Shaping a nanobody to a GIY-YIG nuclease family protein

This site asks a binder to cover a hydrophobic strand and several aromatic rings while also accommodating the many arginines around them. The target is a GIY-YIG nuclease family protein from Gammaproteobacteria, possibly just one domain of it. All structures and binding effects here are computed, and none is measured.

Target sequence: MPYFVYQITEPRQLELLQQFDSYKQARELARGKRAELGVNSAIQVRMIFARNNAEAEKLLSTPREERYIDEG

Starting nanobody: QVQLQESGGGLVQAGGSLRVSCAASGRTLDYYVMAWFRQAPGKEREFLAAMVGGETLEYGDSVRGRFTISRDYAKNSVDLQLDGLRPEDTAVYYCAAVLIWSADFTTSEFDYWGQGTQVTVSS

Predicted structure:
Amino acid sequence: MPYFVYQITEPRQLELLQQFDSYKQARELARGKRAELGVNSAIQVRMIFARNNAEAEKLLSTPREERYIDEG
Amino acid sequence: QVQLQESGGGLVQAGGSLRVSCAASGRTLDYYVMAWFRQAPGKEREFLAAMVGGETLEYGDSVRGRFTISRDYAKNSVDLQLDGLRPEDTAVYYCAAVLIWSADFTTSEFDYWGQGTQVTVSS
Repeated sequence: MPYFVYQITEPRQLELLQQFDSYKQARELARGKRAELGVNSAIQVRMIFARNNAEAEKLLSTPREERYIDEG
Repeated sequence: QVQLQESGGGLVQAGGSLRVSCAASGRTLDYYVMAWFRQAPGKEREFLAAMVGGETLEYGDSVRGRFTISRDYAKNSVDLQLDGLRPEDTAVYYCAAVLIWSADFTTSEFDYWGQGTQVTVSS
């Protein structure tokens, strides 16, 4: 289930909404949640393709320019 | 850090085909959302196609059915096959990559960009 959908609030509160095997289902959840929140919401909805929850949360907690995936 | 380099552009007659490639150095592309965009003179960059982990995510409406995105593991590249080319497909084709996105394919979502490859379609 490599598609992780998170809701992110300030200050940097991470909430896993759900993980999926299917991009289409993950996209539907992410877009639906953003529509509920509205265009001016401070709450962000982000998607990550990752090996597991711990990797996804590490990326989300890392500044944008420092992010990477170990090639294993 | 991933470094992206596009190749495969050139001059082609209308109705023809090209394959453009986006090669990466430094890292495997398997966990990056990889996308192709293009920019015609005087236009904004237009989304064409995206994939991650060997799965096609979406195609842009203007190119659906004509362009095909694919992963080449041996070259560590993401390729875009351009079929049925028209003069209006003339543009610089850009490769882009990101790890975290909003399931939208706007240019602001992407962190890494190649320098682009020119595709020119003659009538």

Numbering runs sequentially along each chain, with no antibody scheme. Each candidate makes two changes to the baseline, the best design so far, so neither can be judged alone. Changes carry forward only when a candidate becomes the baseline.

With isoleucine in place of Tyr31 and glutamate in place of Trp101, the binder is predicted to fall far short of the baseline. Tyr31 in CDR1 lies against target Phe49 and Ile69, and Trp101 in CDR3 against target Tyr23, Met47 and Ile48. No reliable pose emerges afterward, plausibly because a charge suits that hydrophobic patch poorly.

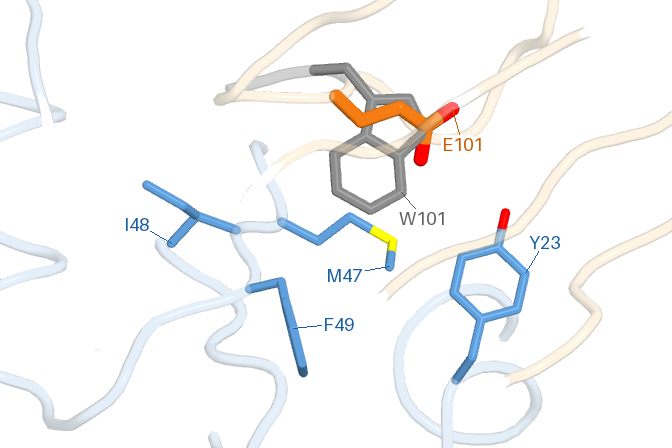
Glutamate (orange) in place of Trp101 (gray), with target Tyr23, Met47, Ile48 and Phe49 in blue. Each close-up shows one of several predicted models, with close polar atoms joined by dashes; the description keeps to bonds found in a majority of the models.

If the binder takes on arginine in place of Tyr31 and glutamate in place of Asp104, its predicted engagement improves. Arg31 gives up target Phe49 but keeps Ile69 and forms a salt bridge with target Glu55, which may offset the nearby positive charge of target Arg51. Glu104 in CDR3 preserves the bridges to target Arg31 and Arg34. This becomes the baseline.

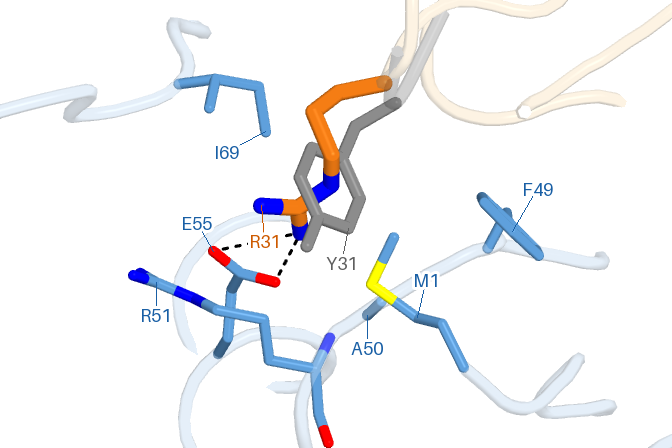
Arginine in place of Tyr31, with target Met1, Phe49, Arg51, Glu55 and Ile69.

After phenylalanine goes in place of Leu99 and methionine in place of Phe105, both in CDR3, the target is expected to be bound less well. Phe99 keeps leucine's contacts with target Arg67, Tyr68 and Ile69 and adds Leu59, while position 105 stays marginal. The contacts do not explain the decline.

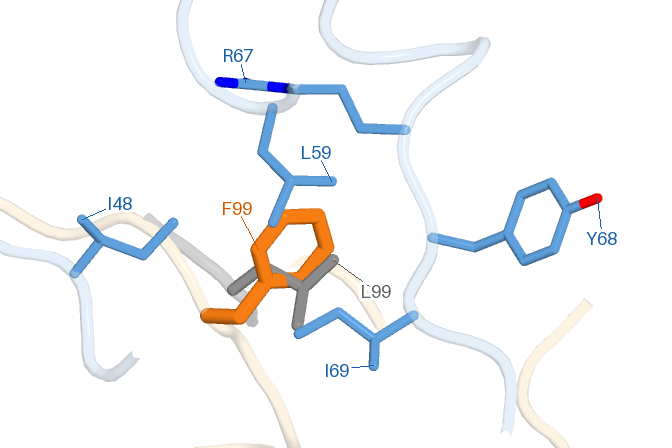
Phenylalanine in place of Leu99, with target Leu59, Arg67, Tyr68 and Ile69.

As long as it carries asparagine in place of Arg27 and tryptophan in place of Ile100, the binder is predicted to underperform the baseline. Asn27 in CDR1 loses contact with target Tyr68 and a hydrogen bond to the Ile69 backbone. Ile100 in CDR3 nestles among target Arg46, Ile48, Leu59, Leu60 and Arg67; tryptophan trades Leu59 for Arg64, perhaps too bulky to sit the same way.

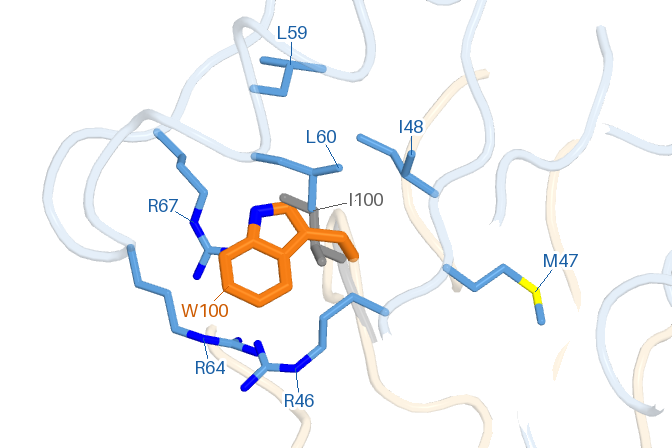
Tryptophan in place of Ile100, with target Arg46, Ile48, Leu59, Leu60 and Arg64.

Given threonine in place of Ser108 and asparagine in place of Tyr112, both in CDR3, predicted engagement stays about the same. Thr108 keeps the hydrogen bond to target Arg64, which uses the binder's backbone, and Asn112 loses only a glancing contact with target Arg67. The baseline stands.

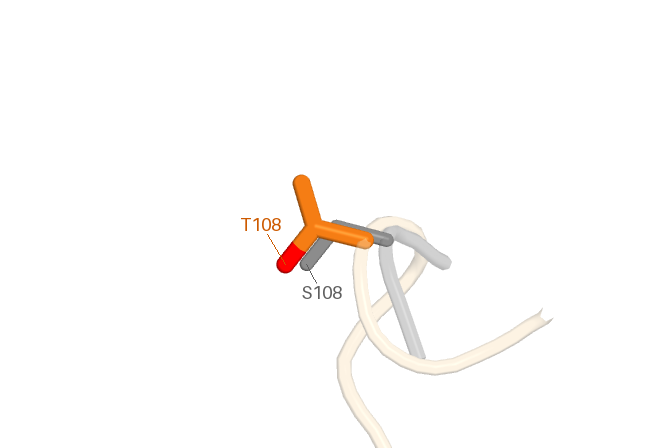
Threonine in place of Ser108, with no target residue near enough to draw.

Following the change to leucine in place of Ile100 and glycine in place of Phe105, modelled binding is far weaker. Leu100 keeps only target Leu59 of its old partners and pairs with the backbone of target Phe49, while Gly105 makes no lasting contact. Leucine matches isoleucine in size, so branching may matter, though glycine could also loosen the loop.

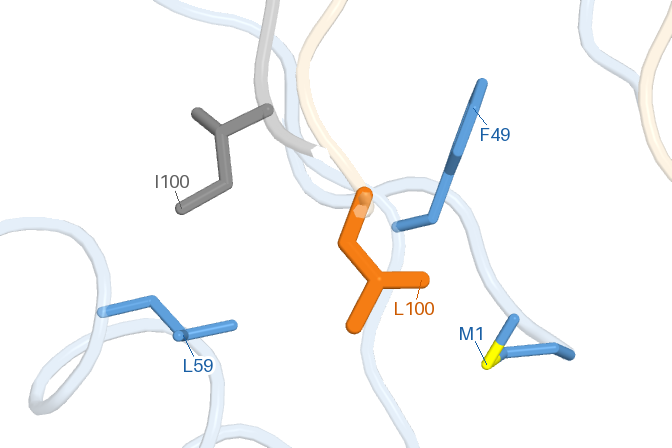
Leucine in place of Ile100, with the old binder overlaid on the new pose, near target Met1, Phe49 and Leu59.

With leucine in place of Arg27 and glycine in place of Ala103, the binder is predicted to outbind the baseline. Leu27 only brushes the target, but binder Thr28 now hydrogen-bonds to the backbones of target Ile69 and Glu71, and binder Tyr32 meets target Tyr68. In CDR3, Gly103 leaves target Arg27 and Arg31 for a backbone bond to Tyr23. The gain may come from CDR1 settling against the target's tail. This is the new baseline.

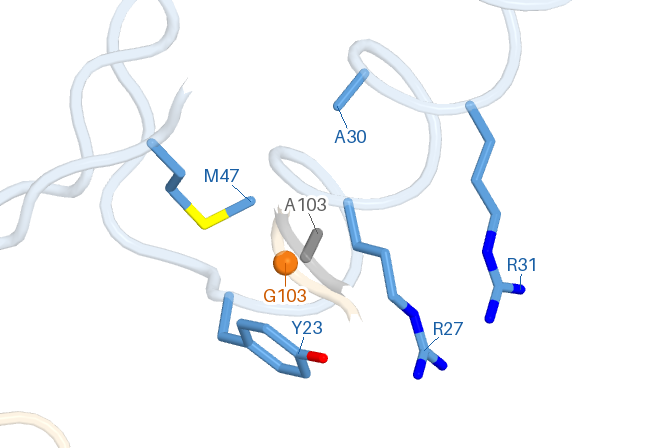
Glycine in place of Ala103, with target Tyr23, Arg27 and Arg31.

If CDR1 takes on aspartate in place of Gly26 and lysine in place of Arg31, engagement will likely be much impaired. Arginine bridges both target Glu55 and Glu71, whereas lysine, with its more compact charged group, holds only Glu55. Position 26 stays peripheral, but binder Thr28 loses its backbone bond to target Ile69.

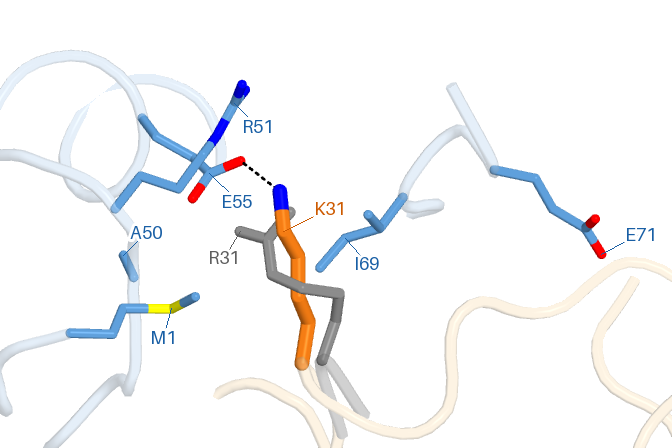
Lysine in place of Arg31, with target Met1, Arg51, Glu55, Ile69 and Glu71.

Once valine stands in place of Trp101 and aspartate in place of Glu109, the target is predicted to be held less well. Val101 keeps the backbone pairing with target Met47 but loses the ring's packing against Tyr3, Tyr23, Met47 and Ile48. Asp109 in CDR3 gains a backbone bond to target Arg64, apparently too little to compensate.

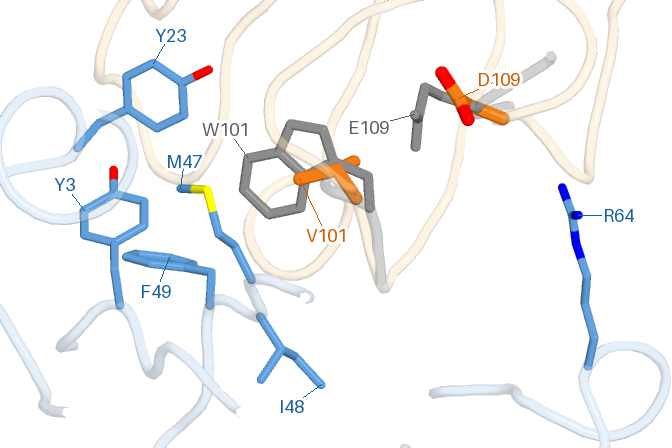
Valine in place of Trp101 and aspartate in place of Glu109, with target Tyr3, Tyr23, Met47, Ile48 and Arg64.

Carrying asparagine in place of Leu99 and valine in place of Ile100, the binder is expected to trail the baseline badly. Polar Asn99 merely grazes the target residues that leucine rests on, and the shorter Val100 no longer reaches target Leu60. Both probably thin the hydrophobic center of the interface.

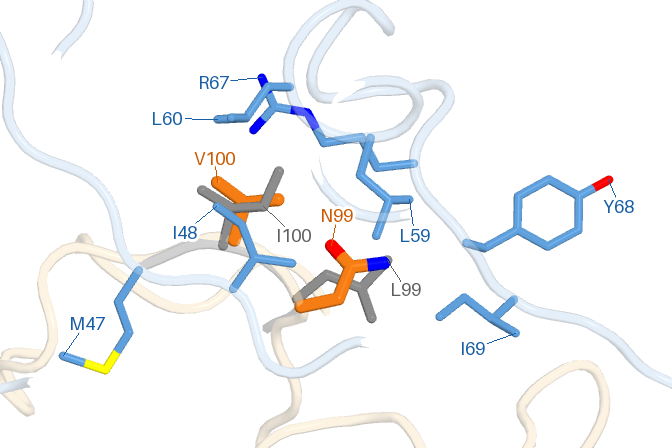
Asparagine in place of Leu99 and valine in place of Ile100, with target Leu59, Leu60, Tyr68 and Ile69.

Should CDR3 take on methionine in place of Ile100 and tyrosine in place of Asp111, predicted engagement drops sharply. Met100 reaches target Ile8 but leaves Ile48, Leu59 and Arg67. Tyr111 lies against target Glu66 and Arg67, and being neutral cannot keep aspartate's salt bridge to Arg64. The whole pose shifts.

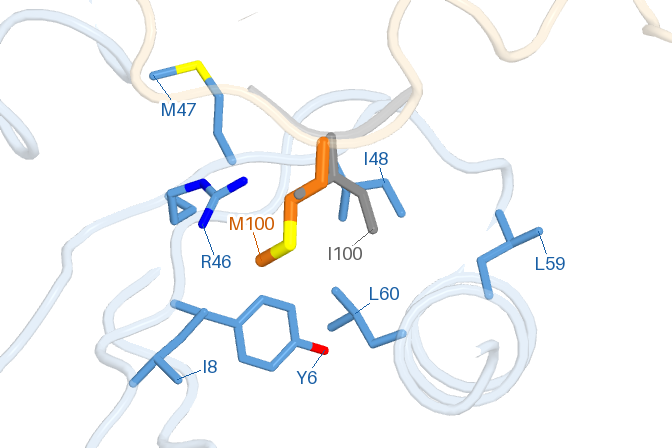
Methionine in place of Ile100, with target Ile8, Arg46, Ile48, Leu59 and Leu60.

Following the change to leucine in place of Val52 and proline in place of Ser102, the target is predicted to be bound better. Leu52 in CDR2 keeps valine's partners, target Tyr3 and Phe49. Pro102 swaps a backbone hydrogen bond to target Arg34 for packing against it, and may stiffen CDR3. Binder Glu58, Gly103 and Glu104 all gain contacts with target Arg31, although Trp101 and Gly103 let go of target Tyr23. The baseline now includes both changes.

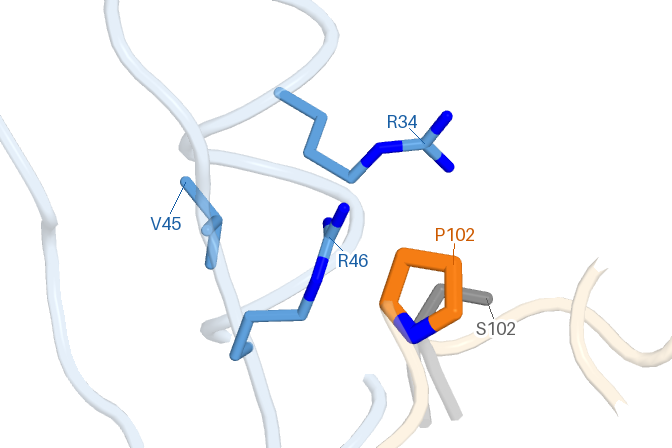
Proline in place of Ser102, with target Arg34, Val45 and Arg46.

With isoleucine in place of Thr28 and serine in place of Leu52, the binder is predicted to lag far behind. Ile28 keeps the backbone pairing with target Ile69 but has no hydroxyl, and the bond to the target Glu71 backbone goes. Ser52 hydrogen-bonds to target Tyr3 instead of packing against it, likely a poor trade beside two aromatic rings.

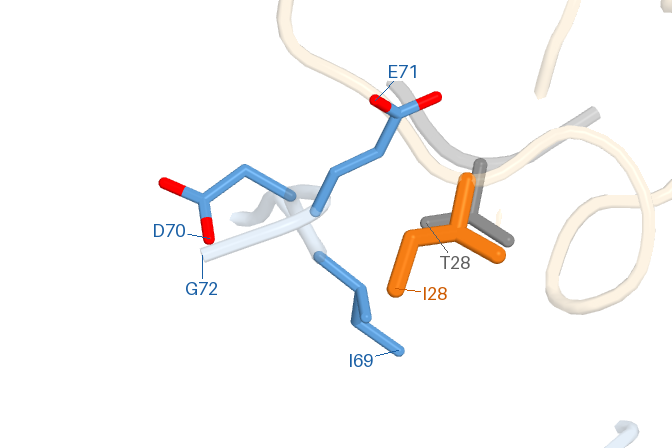
Isoleucine in place of Thr28, with target Ile69, Asp70 and Glu71.

If the binder takes on tyrosine in place of both Leu52 and Ile100, its computed engagement suffers greatly. No dependable pose remains to inspect. The rings may be too large for the spaces beside target Tyr3 and Phe49 and among target Ile48, Leu59 and Leu60.

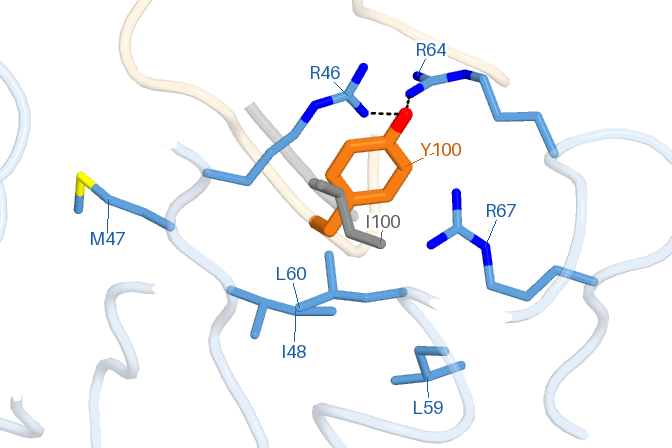
Tyrosine in place of Ile100, with target Arg46, Ile48, Leu59 and Leu60.

After glutamate goes in place of Leu57 and phenylalanine in place of Tyr112, the target is expected to be bound far less well. Glu57 in CDR2 abandons leucine's contact with target Tyr23. By now Tyr112 hydrogen-bonds to the backbone of target Arg67, a bond that disappears with its hydroxyl. Binder Thr28 also loses both bonds to the target's tail.

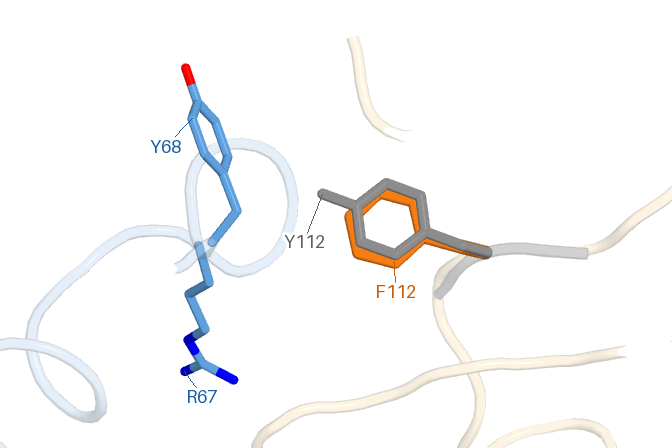
Phenylalanine in place of Tyr112, with target Arg67 and Tyr68.

As long as it has histidine in place of Leu27 and isoleucine in place of Leu52, the binder is predicted to underperform. Ile52 keeps the same partners, and His27 adds a hydrogen bond to the backbone of target Ile69. But binder Thr28 loses both its bonds and Tyr32 its packing on target Ile69, which probably outweighs that addition.

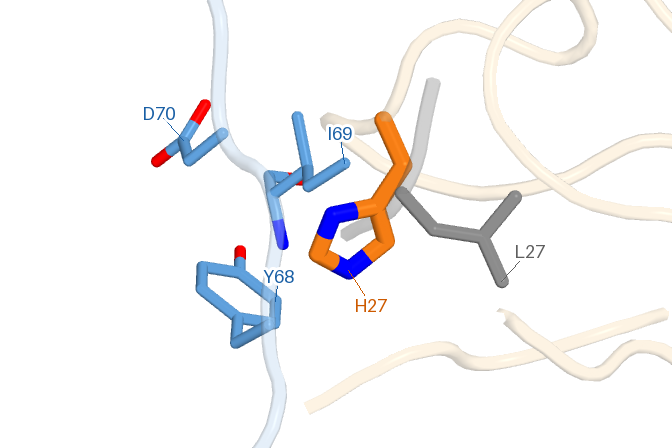
Histidine in place of Leu27, with target Tyr68, Ile69 and Asp70.

Given serine in place of Leu27 and isoleucine in place of Leu57, engagement will likely be much weaker. Ser27 hardly meets the target, like leucine before it, and Ile57 slips off target Tyr23. Binder Thr28 and Tyr32 lose their bonds to the target's tail, suggesting that Leu27 may help by shaping CDR1.

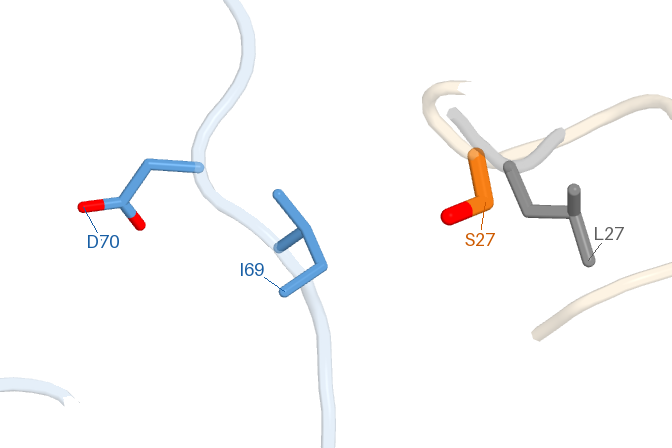
Serine in place of Leu27, with target Ile69 and Asp70.

Following the change to glutamate in place of Tyr32 and proline in place of Leu99, modelled binding is far worse. Tyr32 lies against target Tyr68 and Ile69 and bonds to the latter's backbone, whereas Glu32 holds nothing steadily. Pro99 loses leucine's contacts with target Arg67, Tyr68 and Ile69, so the tail appears to lose support from both loops.

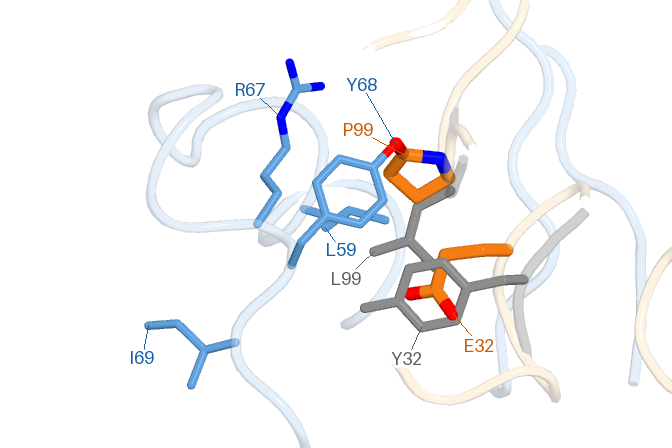
Glutamate in place of Tyr32 and proline in place of Leu99, with target Leu59, Arg67, Tyr68 and Ile69.

The best design overall carries Leu27, Arg31, Leu52, Pro102, Gly103 and Glu104. It is predicted to bind far better than the start, with a confidently modelled interface.

Final nanobody: QVQLQESGGGLVQAGGSLRVSCAASGLTLDRYVMAWFRQAPGKEREFLAAMLGGETLEYGDSVRGRFTISRDYAKNSVDLQLDGLRPEDTAVYYCAAVLIWPGEFTTSEFDYWGQGTQVTVSS

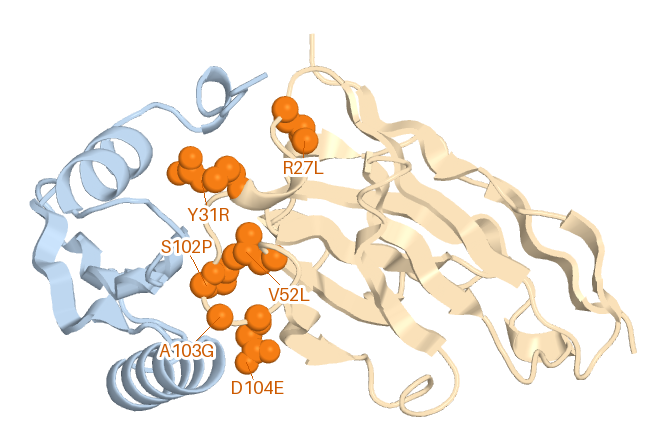
The final complex, with the target pale blue, the binder pale orange and the changed side chains as orange spheres.

The predictions favor a hydrophobic CDR3 center: Leu99 against the target's tail, Ile100 among target Ile48, Leu59 and Leu60, and a large ring at 101 over target Met47. In CDR1 they favor Thr28 and Tyr32 bonding to the tail's backbone, Leu27 alongside, and Arg31 reaching target Glu55 and Glu71. Binder leucines at 52 and 57 suit the target's aromatic rings, binder Pro102 and Gly103 fit beside target Arg34 and Arg31, and acidic binder residues at 58, 104 and 111 meet target Arg27, Arg31 and Arg64. Binder Tyr112 adds a bond to the target Arg67 backbone.

Although changes came in pairs, the predictions argue against replacing Ile100, shrinking Trp101, putting polar side chains on the hydrophobic contacts, or pulling CDR1 off the target's tail.